The target is a YopX protein domain-containing protein from unclassified Caudoviricetes.

Target sequence: MIFKDINNQEIKDGDIVKITDCKWNDYDVYEIKYRNDDFWVMAHGEIVDLLLNFSNKNRYDIEVLND

Starting nanobody, numbered sequentially along the chain: QVQLVESGGGLVQAGGSLRLSCVVSGSFDRFRVMGWYRQAPGKQRELVAAIASQGATQYVDSVKGRFTISKDNAKKTVYLQMNSLKPEDTADYFCNLVYVSGGLRSVWGQGTQVTVSS

All structures and binding effects here are computed, not measured, and may be mistaken.

The first variant changes Q to H at position 58, in the binder's CDR2. Q58 hydrogen-bonds to the target's R35 and lies against R35, W40 and I47. In simulations of the complex, this variant is predicted to bind far less favorably than the starting design. It has no reliable pose, but a short, rigid ring may be unable to follow the surface as glutamine does.

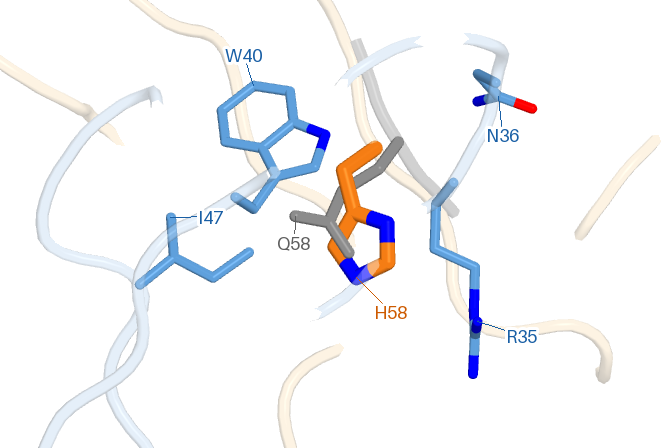
Q to H at position 58 near target R35, W40 and I47, with the old side chain gray, the new one orange and target residues blue. The close-ups each come from a single predicted structure, whose polar contacts are dashed; the description keeps to bonds found in a majority of the models.

Next comes R to Y at position 32, in CDR1, where the arginine forms a salt bridge with the target's D49. Scoring this mutation suggests much poorer predicted binding. The new contacts are uncertain, though loss of the charge pair is a likely cause.

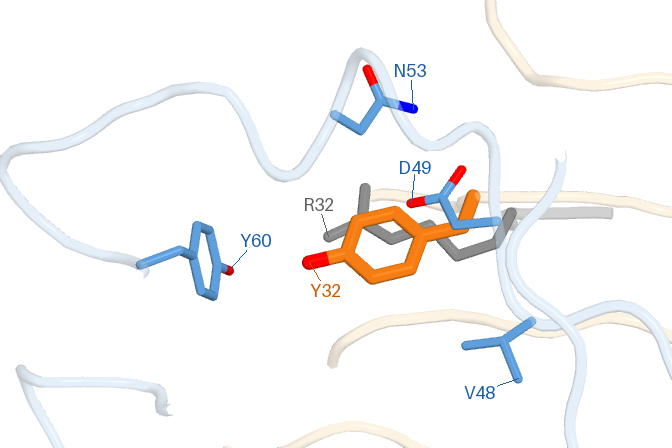
R to Y at position 32, near target V48, D49 and N53.

Another variant combines R to K at position 32 with T to N at position 57. R32 pairs with target D49, while T57, in CDR2, makes a backbone hydrogen bond to target N36. Predicted affinity falls steeply, and the binder cannot be placed with confidence. Keeping the positive charge is not enough in this pair, but either mutation could be responsible.

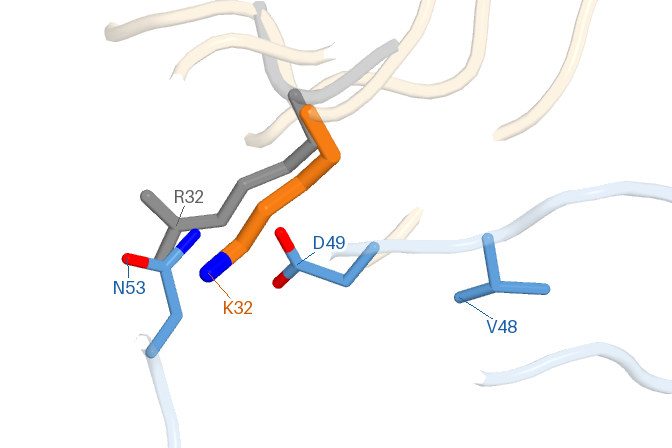
R to K at position 32, overlaid on the earlier pose, with target V48, D49 and N53.

T to L at position 57 changes only the residue bonded to target N36. The modelled complex is far less favorable than that of the running best, still the starting design. No dependable pose emerges. Leucine keeps the backbone atoms, so threonine's hydroxyl or branching may help position the loop.

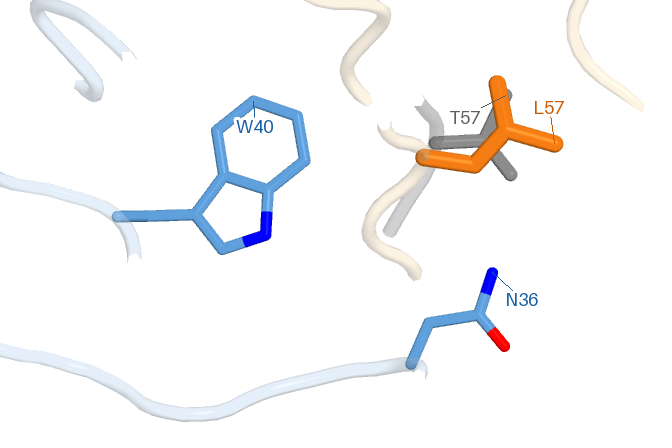
T to L at position 57, overlaid on the earlier pose, with target N36 and W40.

A to D at position 56 replaces a CDR2 methyl group that rests on the target's W40 and L50. Scoring predicts much weaker binding. The geometry is unresolved, but pressing a carboxylate against these nonpolar side chains would probably strip it of water with little in return.

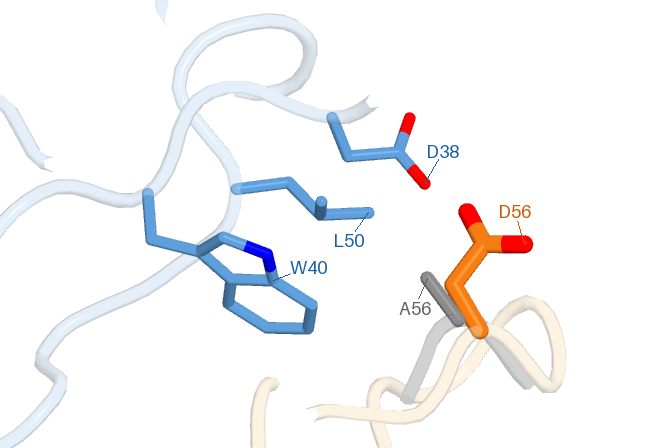
A to D at position 56, near target D38, W40 and L50.

In CDR3, V to I at position 98 adds one carbon to a side chain touching target V48. The variant's computed affinity drops sharply. Without a trustworthy pose, we can only infer that there is little spare room here.

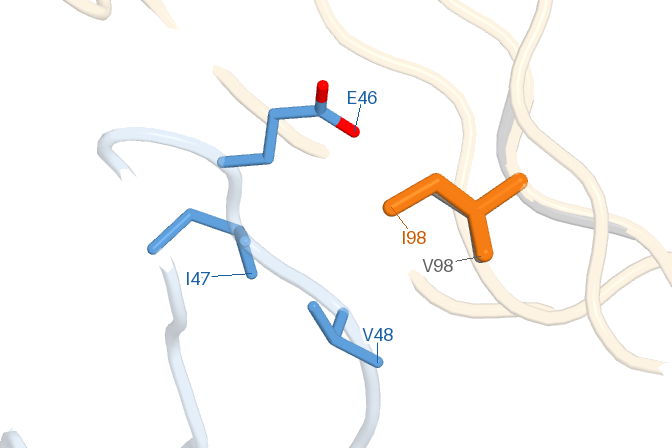
V to I at position 98, overlaid on the earlier pose, with target E46, I47 and V48.

Q to M at position 58 returns to the glutamine that meets target R35, W40 and I47. This variant is predicted to bind more favorably, and it becomes the running best. M58 lies against R35 and W40, giving up the hydrogen bond and the I47 contact, while the binder's framework Y37 gains contact with target E46. A flexible, nonpolar chain plausibly suits the tryptophan ring and the hydrocarbon stem of the arginine.

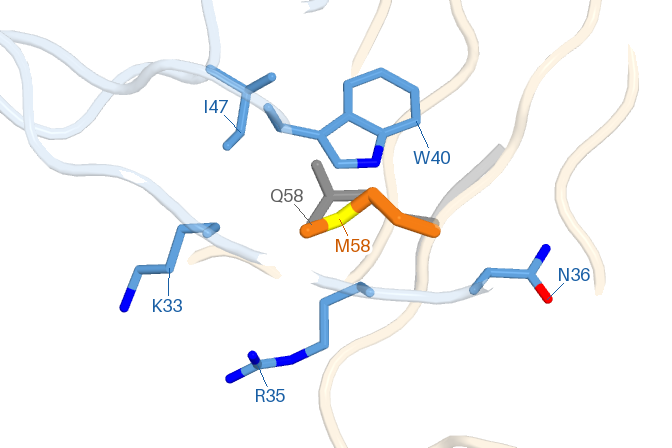
Q to M at position 58, near target R35, W40 and I47.

With M58 carried forward, consider R to D at position 32 plus A to M at position 56. The arginine pairs with target D49, and the alanine touches target W40 and L50. Scoring the pair predicts poorer binding. M56 keeps those contacts and also reaches target D38, but D32 puts a negative charge beside D49. Repulsion is a likely cost, although the two effects are not separated.

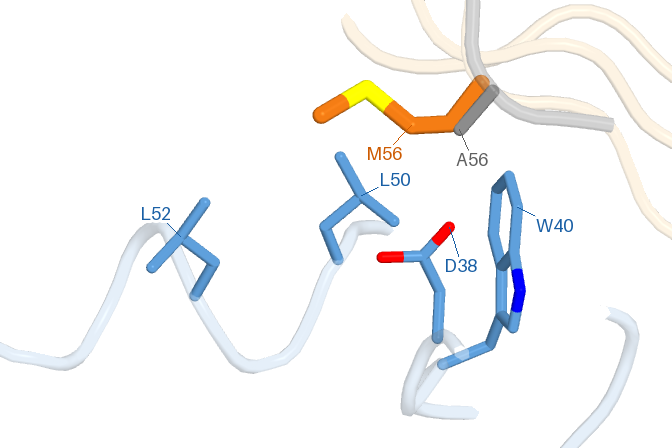
A to M at position 56, near target D38, W40 and L50.

Now take A to D at position 52 and M to D at position 58, both in CDR2. A52 sits against target W40 and L50, and M58 against target R35 and W40. Expected affinity decreases greatly, with no convincing pose. An aspartate might in principle pair with R35, but two charges around W40 probably spoil a nonpolar patch.

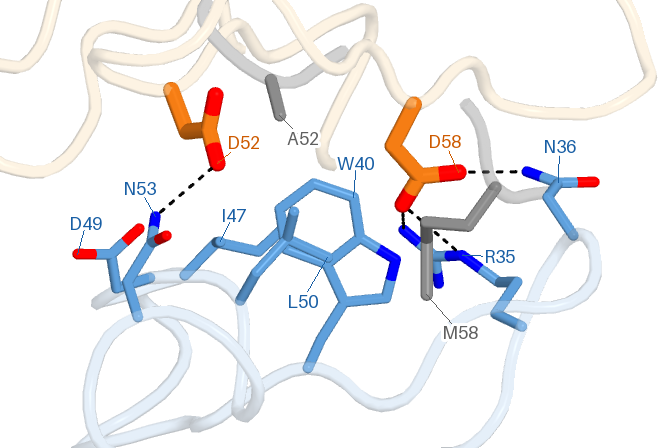
A to D at position 52 and M to D at position 58, near target R35, W40 and L50.

A to S at position 52 adds a hydroxyl to the same alanine beside target W40 and L50. In the modelled complex, this variant binds about as favorably as the running best, which keeps its alanine. Serine makes both contacts, so slight polarity seems acceptable in a small residue.

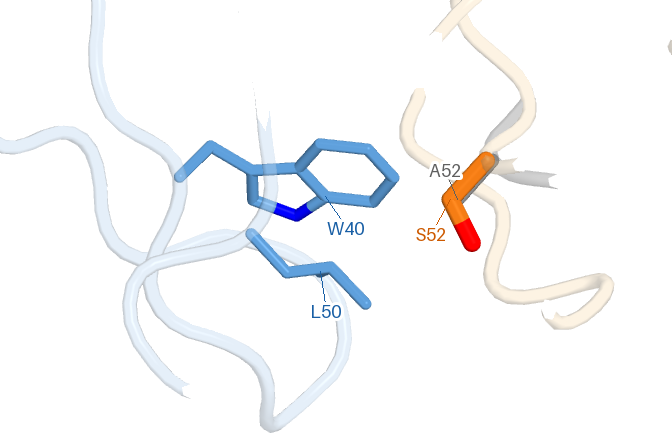
A to S at position 52, near target W40 and L50.

The next variant has V to Y at position 33 and V to W at position 98. V33, in CDR1, touches target I47, V48 and D49, and V98 also meets V48. Scoring indicates far poorer predicted binding. The binder's placement is uncertain, and either large ring could be crowding this strand of the target.

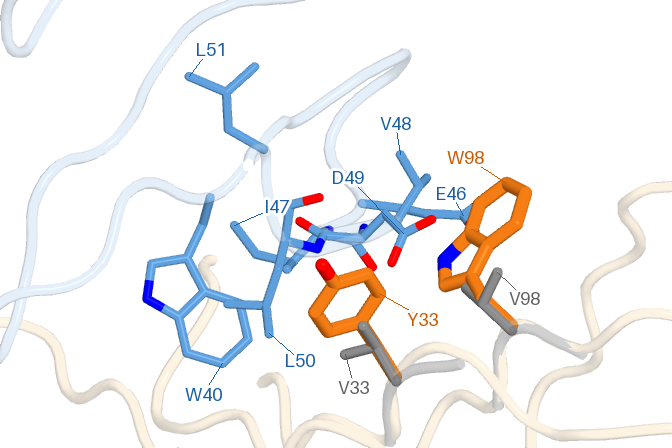
V to Y at position 33 and V to W at position 98, overlaid on the earlier pose, with target I47, V48 and D49.

V to T at position 98 comes with S to T at position 106, also in CDR3. The valine touches target V48, and the serine hydrogen-bonds to target E46. Predicted affinity is roughly maintained, and neither mutation is kept. T98 still meets V48, whereas T106 only grazes E46. The binder's R32, Q54 and M58 gain contacts with target N53, L50 and I47, respectively, perhaps offsetting the lost hydrogen bond.

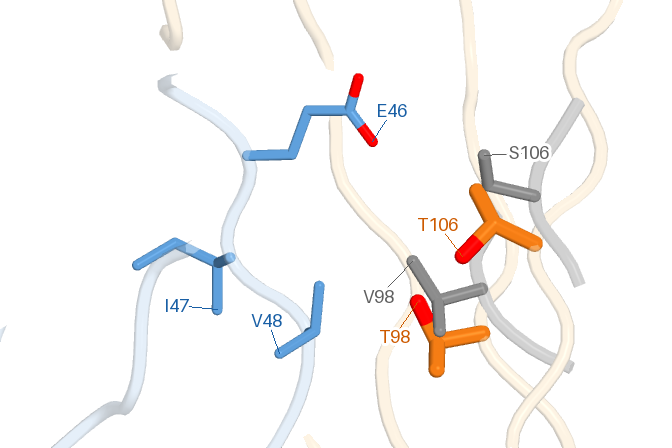
V to T at position 98 and S to T at position 106, near target E46, I47 and V48.

Next are A to E at position 56 and N to E at position 96. A56 rests on target W40 and L50, while N96, in CDR3, hardly reaches target E46. From simulations, the variant is expected to bind far less favorably than the running best. E56 keeps its packing but sits near target D38, and E96 lies near E46. The binder also loses V98's contact with target V48 and S106's hydrogen bond to E46, consistent with like charges pushing the surfaces apart.

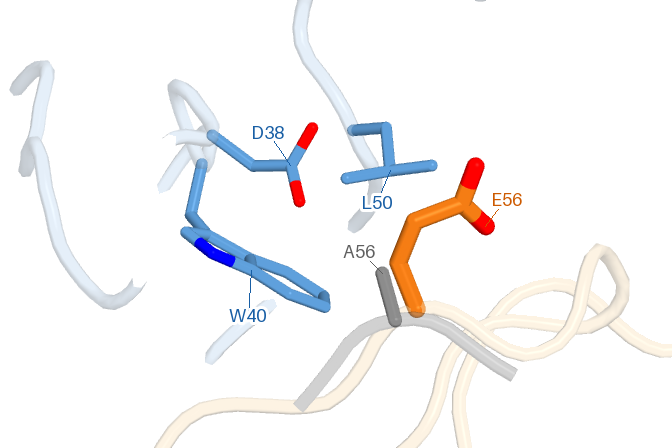
A to E at position 56, near target D38, W40 and L50.

R to Y at position 32 now accompanies M to Y at position 58, replacing the partner of target D49 and the chain lying on target R35 and W40. Scoring predicts much poorer binding. Y32 touches D49 without a salt bridge, and Y58 meets target R35, W40 and I47. The mutation at 32 is very costly alone in the starting design, so it may explain much of this loss.

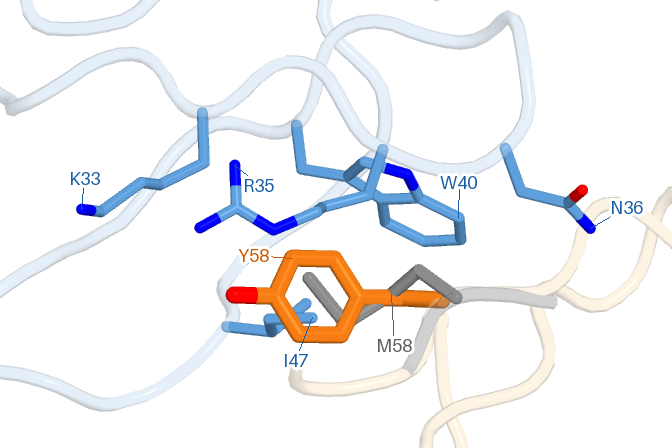
M to Y at position 58, near target R35, W40 and I47.

In CDR2, Q to E at position 54 is paired with G to D at position 55. Q54 hydrogen-bonds to target N53, and G55 has no lasting contact. Computed affinity increases, and both mutations join M58 in the running best. E54 keeps the hydrogen bond and adds contact with target L50, despite lying near the like charge of target D49, while D55 makes no steady contact. Added packing or a changed loop shape may help, but the contacts do not fully explain the gain or assign it to either mutation.

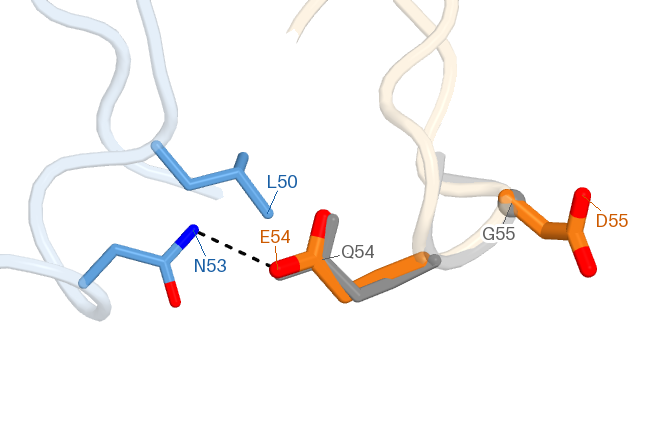
Q to E at position 54 and G to D at position 55, near target L50 and N53.

On this background come M to S at position 58 and S to M at position 106. M58 covers target R35 and W40, and S106 hydrogen-bonds to target E46. The variant is predicted to bind less favorably than the running best. It adopts a different pose, with S58 against target W40 and L50, and M106 against target A43, H44 and E46. Losing the R35 contact, the hydrogen bond or both may let the binder shift.

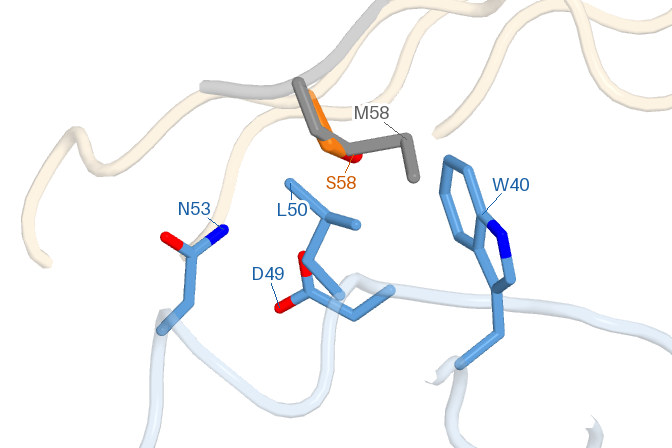
M to S at position 58, with the old binder overlaid on the new pose, near target W40 and L50.

S to D at position 101 alters a CDR3 residue with no persistent target contact. Scoring suggests that predicted binding is essentially unchanged, and the serine stays. The aspartate also finds no steady partner, probably because it lies outside the interface.

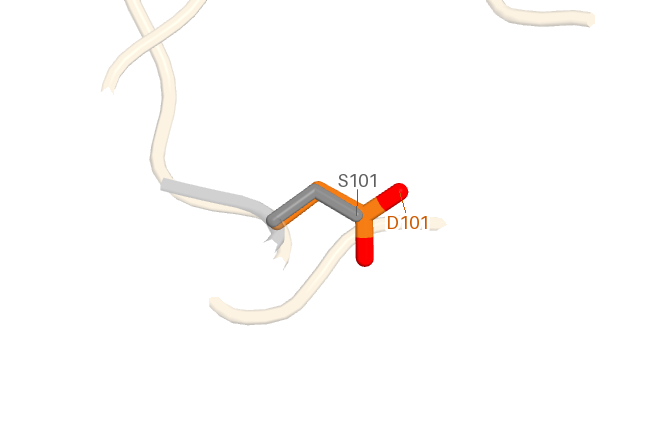
S to D at position 101, with no target residue close enough to be drawn.

M to F at position 58 puts a ring in place of the chain against target R35 and W40. Predicted affinity decreases. F58 touches target K33, R35, W40 and I47, so wider contact does not account for the result. As with histidine, a rigid ring may fit less comfortably than a flexible chain.

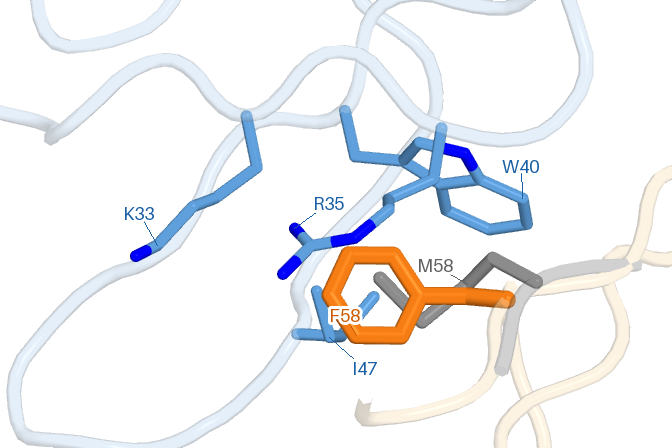
M to F at position 58, near target K33, R35, W40 and I47.

The best design overall carries Q to E at position 54, G to D at position 55 and Q to M at position 58. It is predicted to bind far better than the start, with moderate confidence in the modelled interface.

Final sequence: QVQLVESGGGLVQAGGSLRLSCVVSGSFDRFRVMGWYRQAPGKQRELVAAIASEDATMYVDSVKGRFTISKDNAKKTVYLQMNSLKPEDTADYFCNLVYVSGGLRSVWGQGTQVTVSS

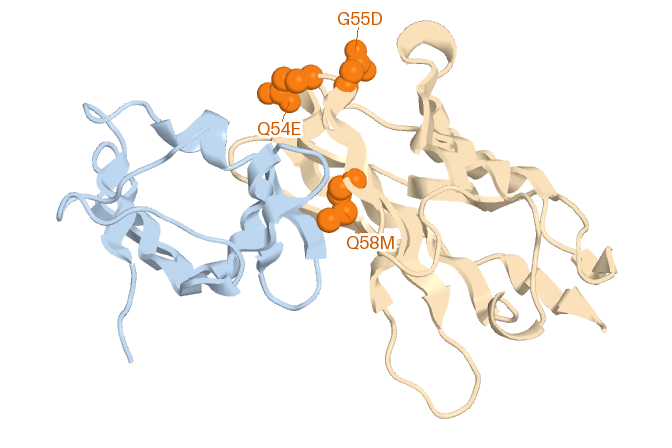
The whole final complex, with the target pale blue, the binder pale orange and side chains that differ from the start as orange spheres.

The predictions favor a binder that fits closely along the target's strand from E46 to L50 and over nearby W40. On the binder, they favor arginine at 32 to pair with target D49, threonine at 57 beside target N36, and flexible, nonpolar methionine at 58 against target R35 and W40. Compact side chains appear to suit the core: alanine or serine at 52, alanine at 56, valine at 33, and valine or similarly sized threonine at 98. The binder's framework Y37, L47 and W108, along with A50 and S106, complete the contacts with target E46 and I47, though of these only position 106 is varied.

The predictions generally disfavor rings at binder positions 32 and 58, extra bulk at 98 and perhaps 33, and acidic residues at 32, 52, 56, 58 or 96, although much of that evidence comes from paired mutations. The effect of negative charge depends on its location: it is tolerated at 101 and favored as the pair E54 and D55, where the hydrogen bond to target N53 is preserved.